The starting design is a nanobody directed against a bacterial MerR-type helix-turn-helix protein. Its CDR2 and neighbouring framework lie across the end of one target helix, while CDR3 reaches along further helices.

Target sequence: MSQEILYTVPQLSKELAITERTIRFYESKNLIKPKRVGSTRIFNYKDRARLLIILRAKKLGFSLKEIKTYLDLYEVEPSQKIQSKNALKAISHRLFQLEDQKKEINIIIKELKSLKKDIVKTLEHS

Starting nanobody: EVQLQASGGGLVQPGGSLRLSCAASGIIVSNYLMSWYRQAPGKQREVVATINFLGRTAYQDSVEGRFTISRDMAKNTVYLQMNSLKPEDTAVYFCNAIGPFILLKEYWGQGTQVTVSS

Folding the sequences together gives this model.
């Protein structure tokens, strides 16, 4: 029996600090599906929640494809527990990717330090 | 337990400045979408400034250019610098935090009164 809060594009743009074009872009990618009243897009609390999920996942480096896959599961899975398990799976995969990238970066840093040392030594003897 | 402690309100003359602070505990402010809202007597609560997960900011049209939202990660605090204050800025100002990722819990601080009057 709660009053449903409805949002327009300008309101969400200001509340979430994203451009109106970004909101329209996510709609065009079927990441959000607002209702229309005439020419006006009307967003409910679920649409706002989807936008918040998108923003956070983008921050963490998920692709739009990965985000859409998660949102599609979120839409059809009402259980908070299963939604959390799906999120945990996605987060774990992303963490594994980042740890792997970290190892690769460390190897490159070691190689560059070695090269730097050699060049400095050459300059000292020239 | 999450707490958002808003402070820095007061009485100021038109054209003056105030800096509001929202000290957070129980969350890390950079992991949350942080906003300042305000509510004038008899009016609905409205967003004033937001800083999102990507660090992008947005402002209500009537305050853009005069107000600045920022974060201090070391102090885990969000600020609202309010310059060129006008009588229509008079309201109770509230700090708001939304996150984390899937749980999207929303937290509100208690308000701090800002009064712009000669």
């Amino acid at each position: 029996m709660s009053q449903e809060i409805l949002y327009t594009v300008p309101q969400l743009s200001k509340e979430l600090a994203i451009t109106e074009r970004t909101i329209r872009f996510y709609e065009s990618k079927n990441l959000i599906k607002p209702k229309r009243v005439g020419s006006t897009r009307i967003f409910n609390y679920k649409d706002r929640a989807r936008l918040l999920i998108i923003l956070r996942a983008k921050k963490l480096g998920f692709s739009l494809k990965e985000i859409k896959t998660y949102l599609d599961l979120y839409e059809v899975e009402p259980s908070q527990k299963i939604q959390s398990k799906n999120a945990l799976k996605a987060i774990s995969h992303r963490l594994f990717q980042l740890e792997d990238q970290k190892k690769e970066i460390n190897i490159i840093i070691k190689e560059l330090k070695s090269l730097k040392k050699d060049i400095v030594k050459t300059l000292e003897h020239s | 337990e999450v707490q958002l402690q808003a402070s820095g309100g007061g009485l100021v003359q038109p054209g003056g400045s105030l800096r509001l602070s929202c000290a957070a505990s129980g969350i890390i402010v950079s992991n949350y979408l942080m906003s300042w809202y305000r509510q004038a007597p008899g009016k609905q609560r409205e967003v004033v400034a937001t800083i999102n997960f990507l660090g992008r900011t947005a402002y209500q049209d009537s305050v853009e250019g005069r107000f600045t939202i920022s974060r201090d990660m070391a102090k885990n605090t969000v600020y609202l610098q309010m310059n060129s204050l006008k009588p229509e800025d008079t309201a109770v100002y509230f700090c708001n935090a939304i996150g984390p990722f899937i749980l999207l819990k929303e937290y509100w601080g208690q308000g701090t009164q800002v009064t712009v009057s000669s």

Residues are numbered sequentially along each chain, without an antibody numbering scheme. All structures and outcomes here are computed, and none has been tested experimentally.

The binder's Thr50 and Asn52 hydrogen-bond to the target backbone between Lys14 and Ala17. Its Phe53, Ile98, Phe101 and Leu104 cover a largely nonpolar stretch from target Ala49 to Ala57. Salt bridges join binder Asp61 to target Lys14, and binder Glu106 to target Arg48. Each candidate is built from, and compared with, the best design so far, called the template.

Under L33A and F53W, the interface is predicted to become far weaker. In the template, CDR1's Leu33 touches target Leu16, and CDR2's Phe53 rests against target Leu52, Leu55 and Arg56. The candidate has no reliable pose. Alanine may leave a gap or tryptophan may crowd its neighbours, but the pair cannot be separated.

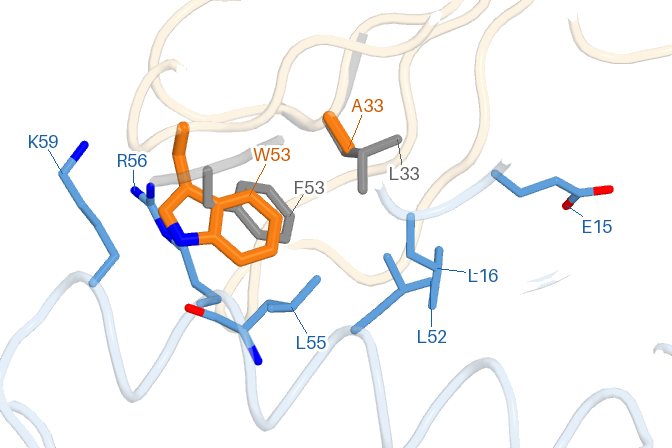
L33A and F53W, overlaid on the template pose near target Leu16, Leu52 and Leu55, with old side chains gray, new ones orange and target residues blue. Each close-up shows one of several predicted models, with close polar atoms joined by dashes; a bond that most other predictions lack is treated as absent in the text.

N52Q, placed in the template, shifts predicted binding sharply for the worse. Asn52 hydrogen-bonds to the backbone of target Leu16 and Ala17, whereas glutamine yields no dependable pose. The amide is retained, so the extra methylene probably spoils its reach: backbone partners have little freedom to adjust.

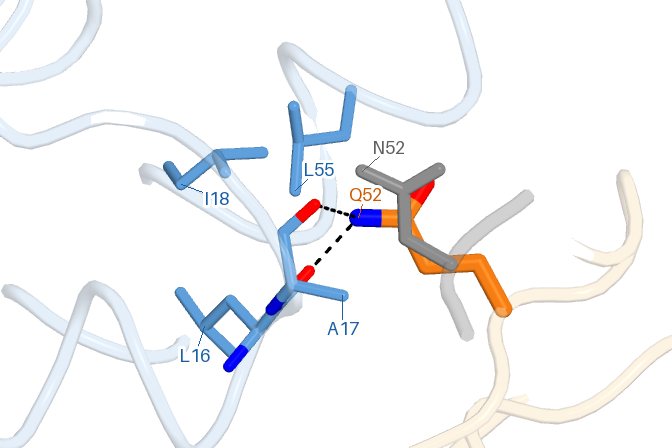
N52Q beside target Leu16, Ala17 and Ile18.

The F53Q, L104V variant is predicted to bind far less avidly than the template. One substitution makes Phe53 polar amid target leucines, and the other shortens a CDR3 side chain touching target Ala49, Leu52 and Ile53. Either could cost nonpolar contact, and no convincing complex emerges to distinguish them.

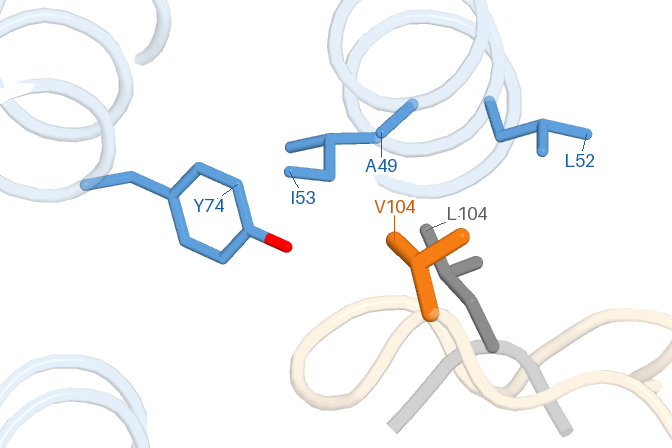
L104V near target Ala49, Leu52 and Ile53.

L33A with L54K is classed as strongly affinity-reducing in the prediction. Besides trimming the contact with target Leu16, it puts a positive charge where CDR2's Leu54 leans against target Lys59. Repulsion is plausible, but the pose is uncertain, and here, as before, L33A comes with another change.

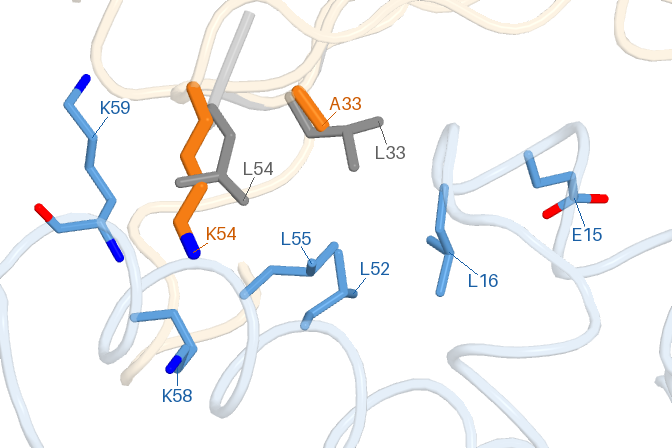
L33A and L54K, overlaid on the template pose near target Leu16, Lys58 and Lys59.

For T50D with N52I, predicted affinity goes steeply down. Both original side chains hydrogen-bond to the target backbone around Glu15 and Leu16. Aspartate brings negative charge toward carbonyl oxygens, and isoleucine's side chain cannot hydrogen-bond, so either may explain why placement becomes unreliable.

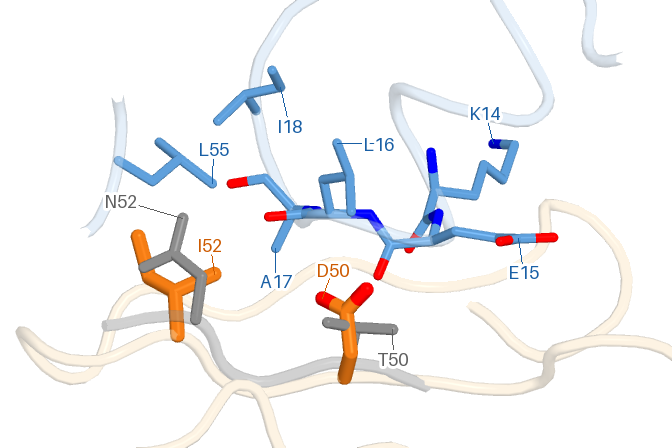
T50D and N52I, overlaid on the template pose along target Lys14 to Ile18.

Under S35I and L54G, the modelled interface becomes weaker, with no trustworthy pose. CDR1's Ser35 only grazes target Glu15, and isoleucine may be too bulky there. Glycine also removes the side chain that meets target Lys59.

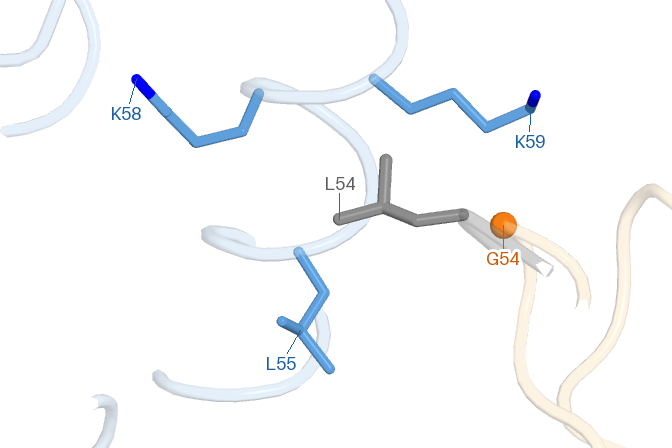
L54G near target Leu55, Lys58 and Lys59.

Placing N52Y and F53W in the template moves predicted binding very unfavorably. Larger rings replace both the amide bonded to the target backbone and the phenyl against target Leu55. Crowding is a reasonable guess, though the pose is unresolved.

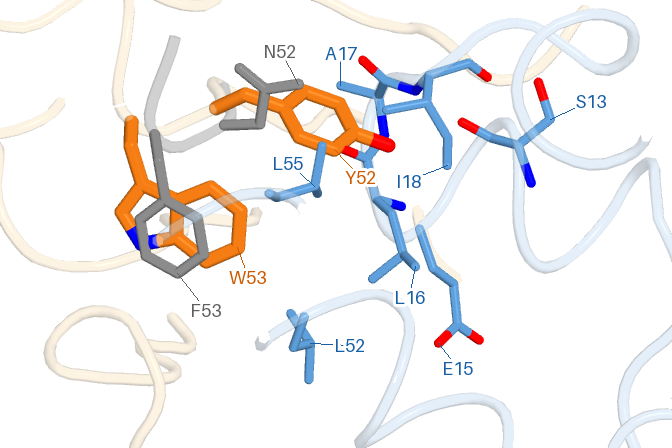
N52Y and F53W, overlaid on the template pose near target Leu16, Ala17 and Leu55.

The P100A variant is predicted to bind more avidly than the template. CDR3's Pro100 has no consistent target contact, and alanine just brushes target Arg56. Meanwhile binder Ile102 trades target Tyr70 for Ser84. Removing proline's constraint may let the loop settle better. This candidate becomes the template.

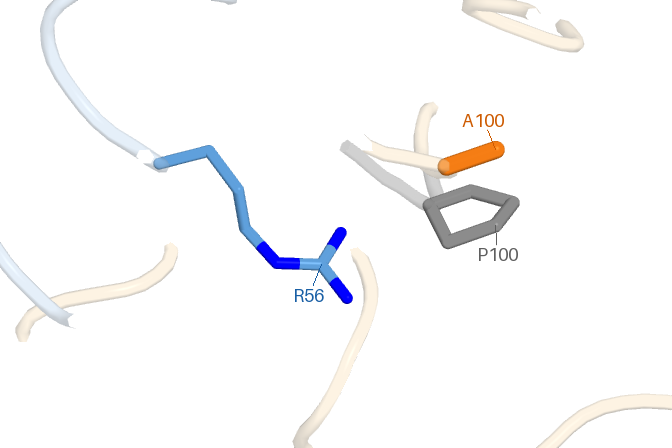
P100A beside target Arg56.

S35F falls in the strongly affinity-reducing class, as computed. A serine at the edge of target Glu15 becomes a large ring, and the binder no longer docks convincingly. Together with the isoleucine candidate, this suggests little room at position 35.

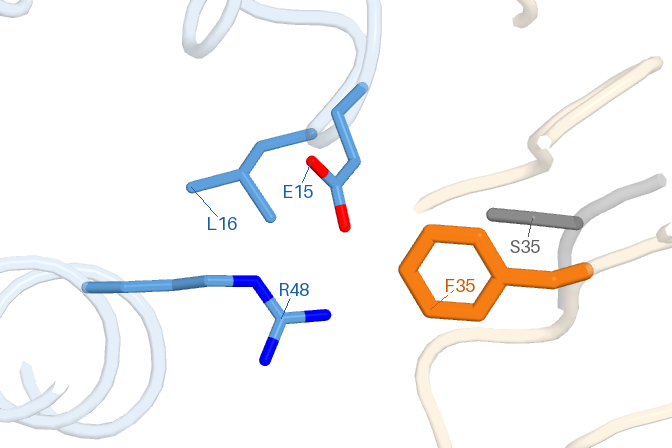
S35F near target Glu15, Leu16 and Arg48.

With I102V and L104V, expected affinity goes up. Binder position 102 moves from target Ser84 and Ala87 to Gln83 and Ser84, while 104 keeps Ala49 and Leu52. Binder Leu54 gains target Lys58, but Phe101 loses target Ala57 and Ala87. These mixed changes do not clearly explain the gain. Both valines enter the template, which suggests that F53Q was the greater problem earlier, albeit in a different background.

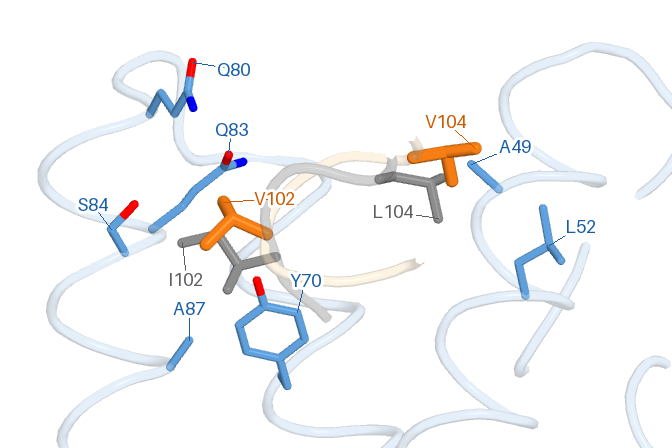
I102V and L104V near target Ala49, Leu52, Gln83 and Ser84.

Under N31D, the predicted interface is neither appreciably stronger nor weaker. CDR1's Asn31 already touches target Arg56, and aspartate adds a salt bridge to it. The cost of stripping water from the charges may offset their attraction. The template keeps asparagine.

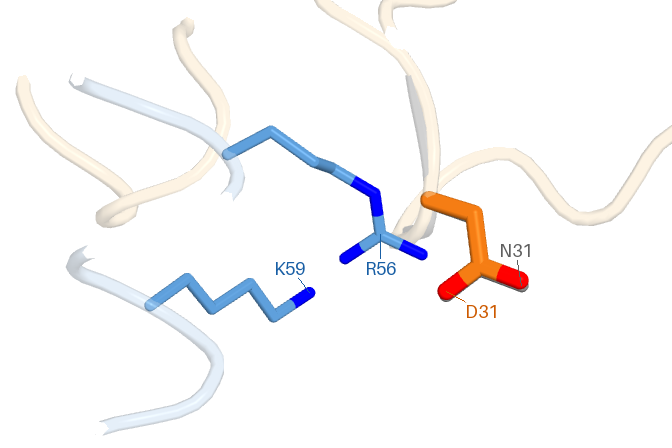
N31D near target Arg56 and Lys59.

L33I and T50Y, introduced together, shift modelled binding heavily for the worse. Isoleucine changes the branching against target Leu16, while tyrosine replaces a small hydroxyl-bearing residue bonded to the backbone of target Lys14 and Glu15. The ring may not fit, but no credible pose remains to check this.

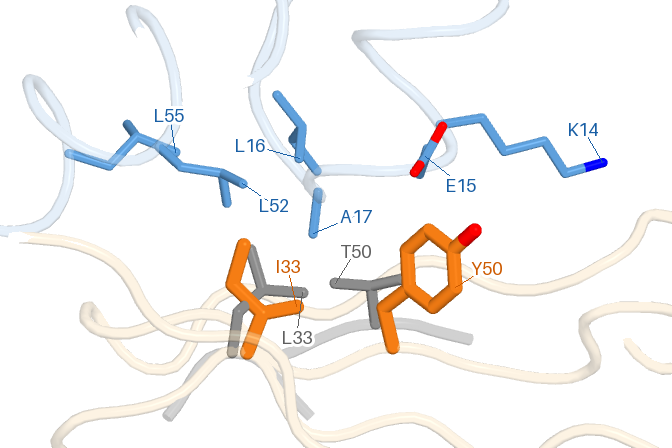
T50Y and L33I near target Lys14 to Ala17, Leu52 and Leu55.

The L33Y, S35G variant is expected to bind less avidly than the template. Tyr33 keeps target Leu16, reaches Leu52 and Leu55, and hydrogen-bonds to the Leu52 backbone. Gly35 gives up the light touch on target Glu15. However, binder Thr50 loses its bond to the target's Glu15 backbone and its contacts with Leu16 and Ala17. The new contacts may come at the expense of more valuable ones.

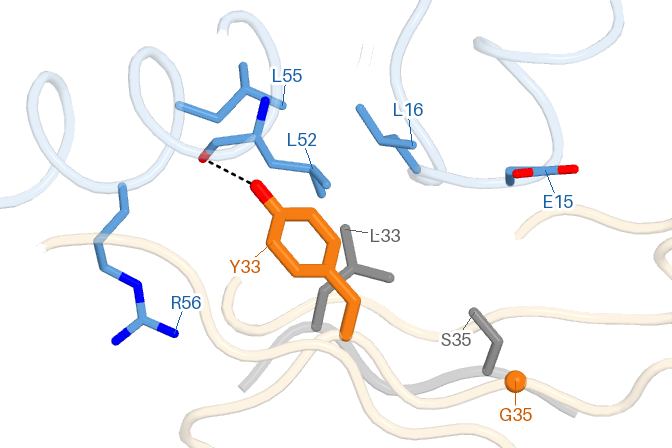
L33Y and S35G near target Glu15, Leu16, Leu52 and Leu55.

The prediction classes Y59E as roughly affinity-neutral. This CDR2 position hydrogen-bonds to target Lys14 through its own backbone, which glutamate does equally. That probably explains the tolerance, and the template is unchanged.

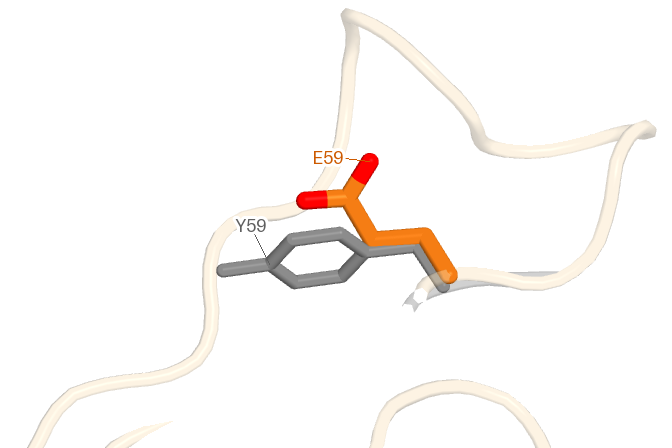
Y59E, with no target residue close enough to be drawn.

For V104W, computed affinity goes down. Tryptophan touches the same target residues as valine, Ala49 and Leu52. Elsewhere, binder Ala100 loses target Leu52, Leu54 loses target Lys58, and Val102 shifts from target Ser84 to Ala87. The bulky ring may displace its neighbours.

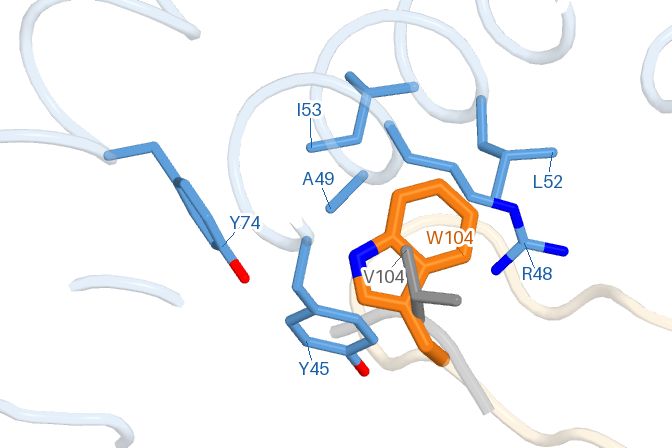
V104W near target Arg48, Ala49, Leu52 and Ile53.

Under F101L and V104L, the interface is expected to weaken. In this template, Phe101 only skims target Arg56 and Tyr70, whereas leucine meets Arg56, Ala57 and Ile91. Position 104 keeps its partners, and binder Phe53 loses target Leu52 while gaining Lys59. The contacts leave the cause unclear.

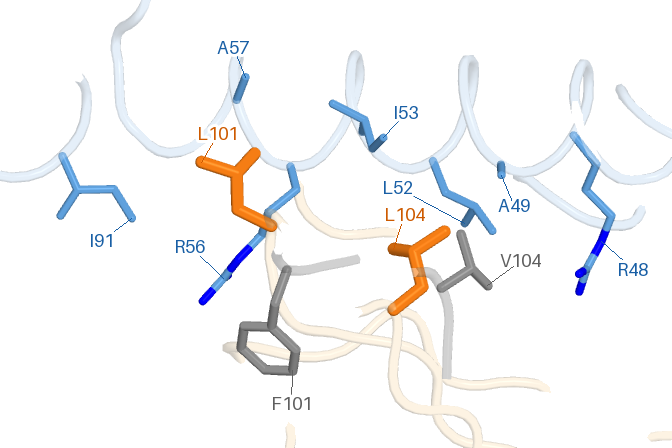
F101L and V104L near target Ala49, Leu52, Arg56 and Ile91.

G99E and L103R, placed in the template's CDR3, shift predicted binding favorably. Position 99 has no stable target contact before or after, and Arg103 only brushes target Tyr74, where leucine touched Tyr74 and Gln80. The benefit seems indirect: binder Ala100 gains a backbone hydrogen bond to target Arg56, and Phe101 gains target Ala57 and Leu60. The pair is carried forward, with neither credited alone.

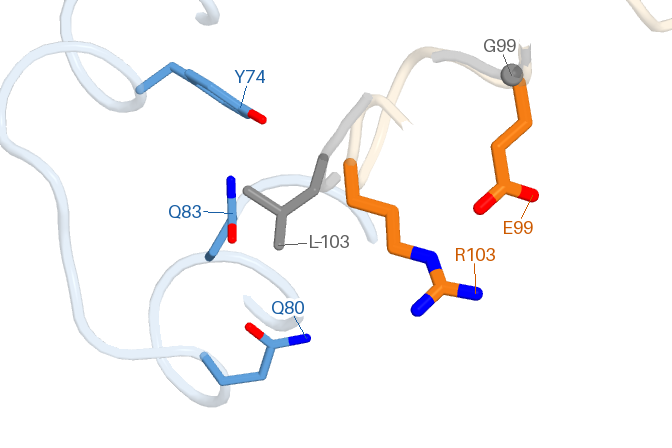
L103R and G99E near target Tyr74, Gln80 and Gln83.

The F53M variant is predicted to bind about as well as the template. Methionine keeps side-chain contact with target Leu55, Arg56 and Lys59, but drops Leu52 and the backbone bond to Lys59. Binder Leu33 picks up target Leu52, and Glu99 forms a salt bridge with target Arg56 as other bonds to that arginine lapse. A flexible hydrophobic residue apparently suffices, but the template keeps phenylalanine.

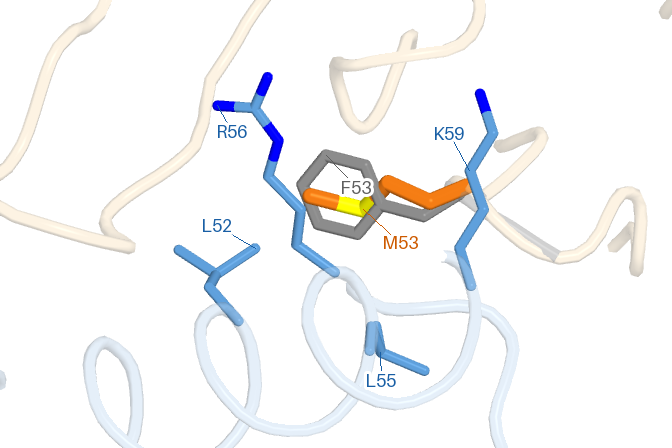
F53M among target Leu52, Leu55, Arg56 and Lys59.

The best design overall carries G99E, P100A, I102V, L103R and L104V, all in CDR3. It is predicted to bind far better than the start, with a confidently modelled interface.

Final nanobody: EVQLQASGGGLVQPGGSLRLSCAASGIIVSNYLMSWYRQAPGKQREVVATINFLGRTAYQDSVEGRFTISRDMAKNTVYLQMNSLKPEDTAVYFCNAIEAFVRVKEYWGQGTQVTVSS

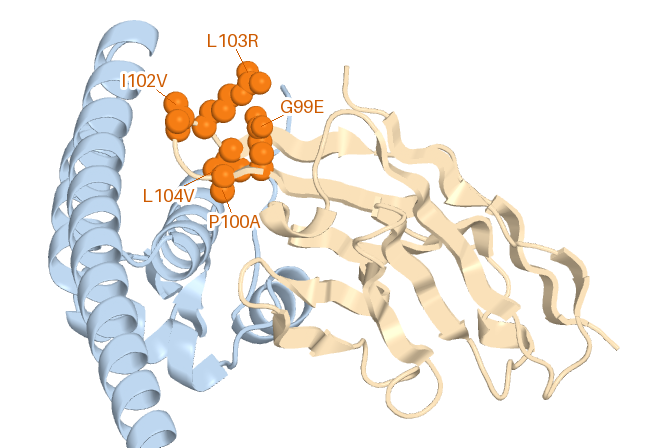
The final complex, with the target pale blue, the binder pale orange and side chains differing from the start as orange spheres.

For this target, the predictions favor short polar side chains, Thr50 and Asn52, against its backbone from Lys14 to Ala17, with Leu33 and a small residue at binder position 35 nearby. They favor a hydrophobic residue at binder position 53, phenylalanine or methionine, against target Leu55 and Arg56. In CDR3, the preferred arrangement has Ala100 and a compact Val104 against target Leu52 and Ile53, and Phe101 among target Ala57, Leu60, Phe62, Tyr70, Ala87 and Ile91. The salt bridges from binder Asp61 and Glu106 persist, though their worth is untested.

The changes to avoid, by these predictions, are lengthening binder Asn52, putting bulky rings at 35 or 104, restoring proline at 100 and, less certainly, disturbing Thr50. Added negative charge at 31 or 59 brings no clear predicted gain. The modelled improvements come from adjusting CDR3 while CDR2 keeps its hold on the target backbone.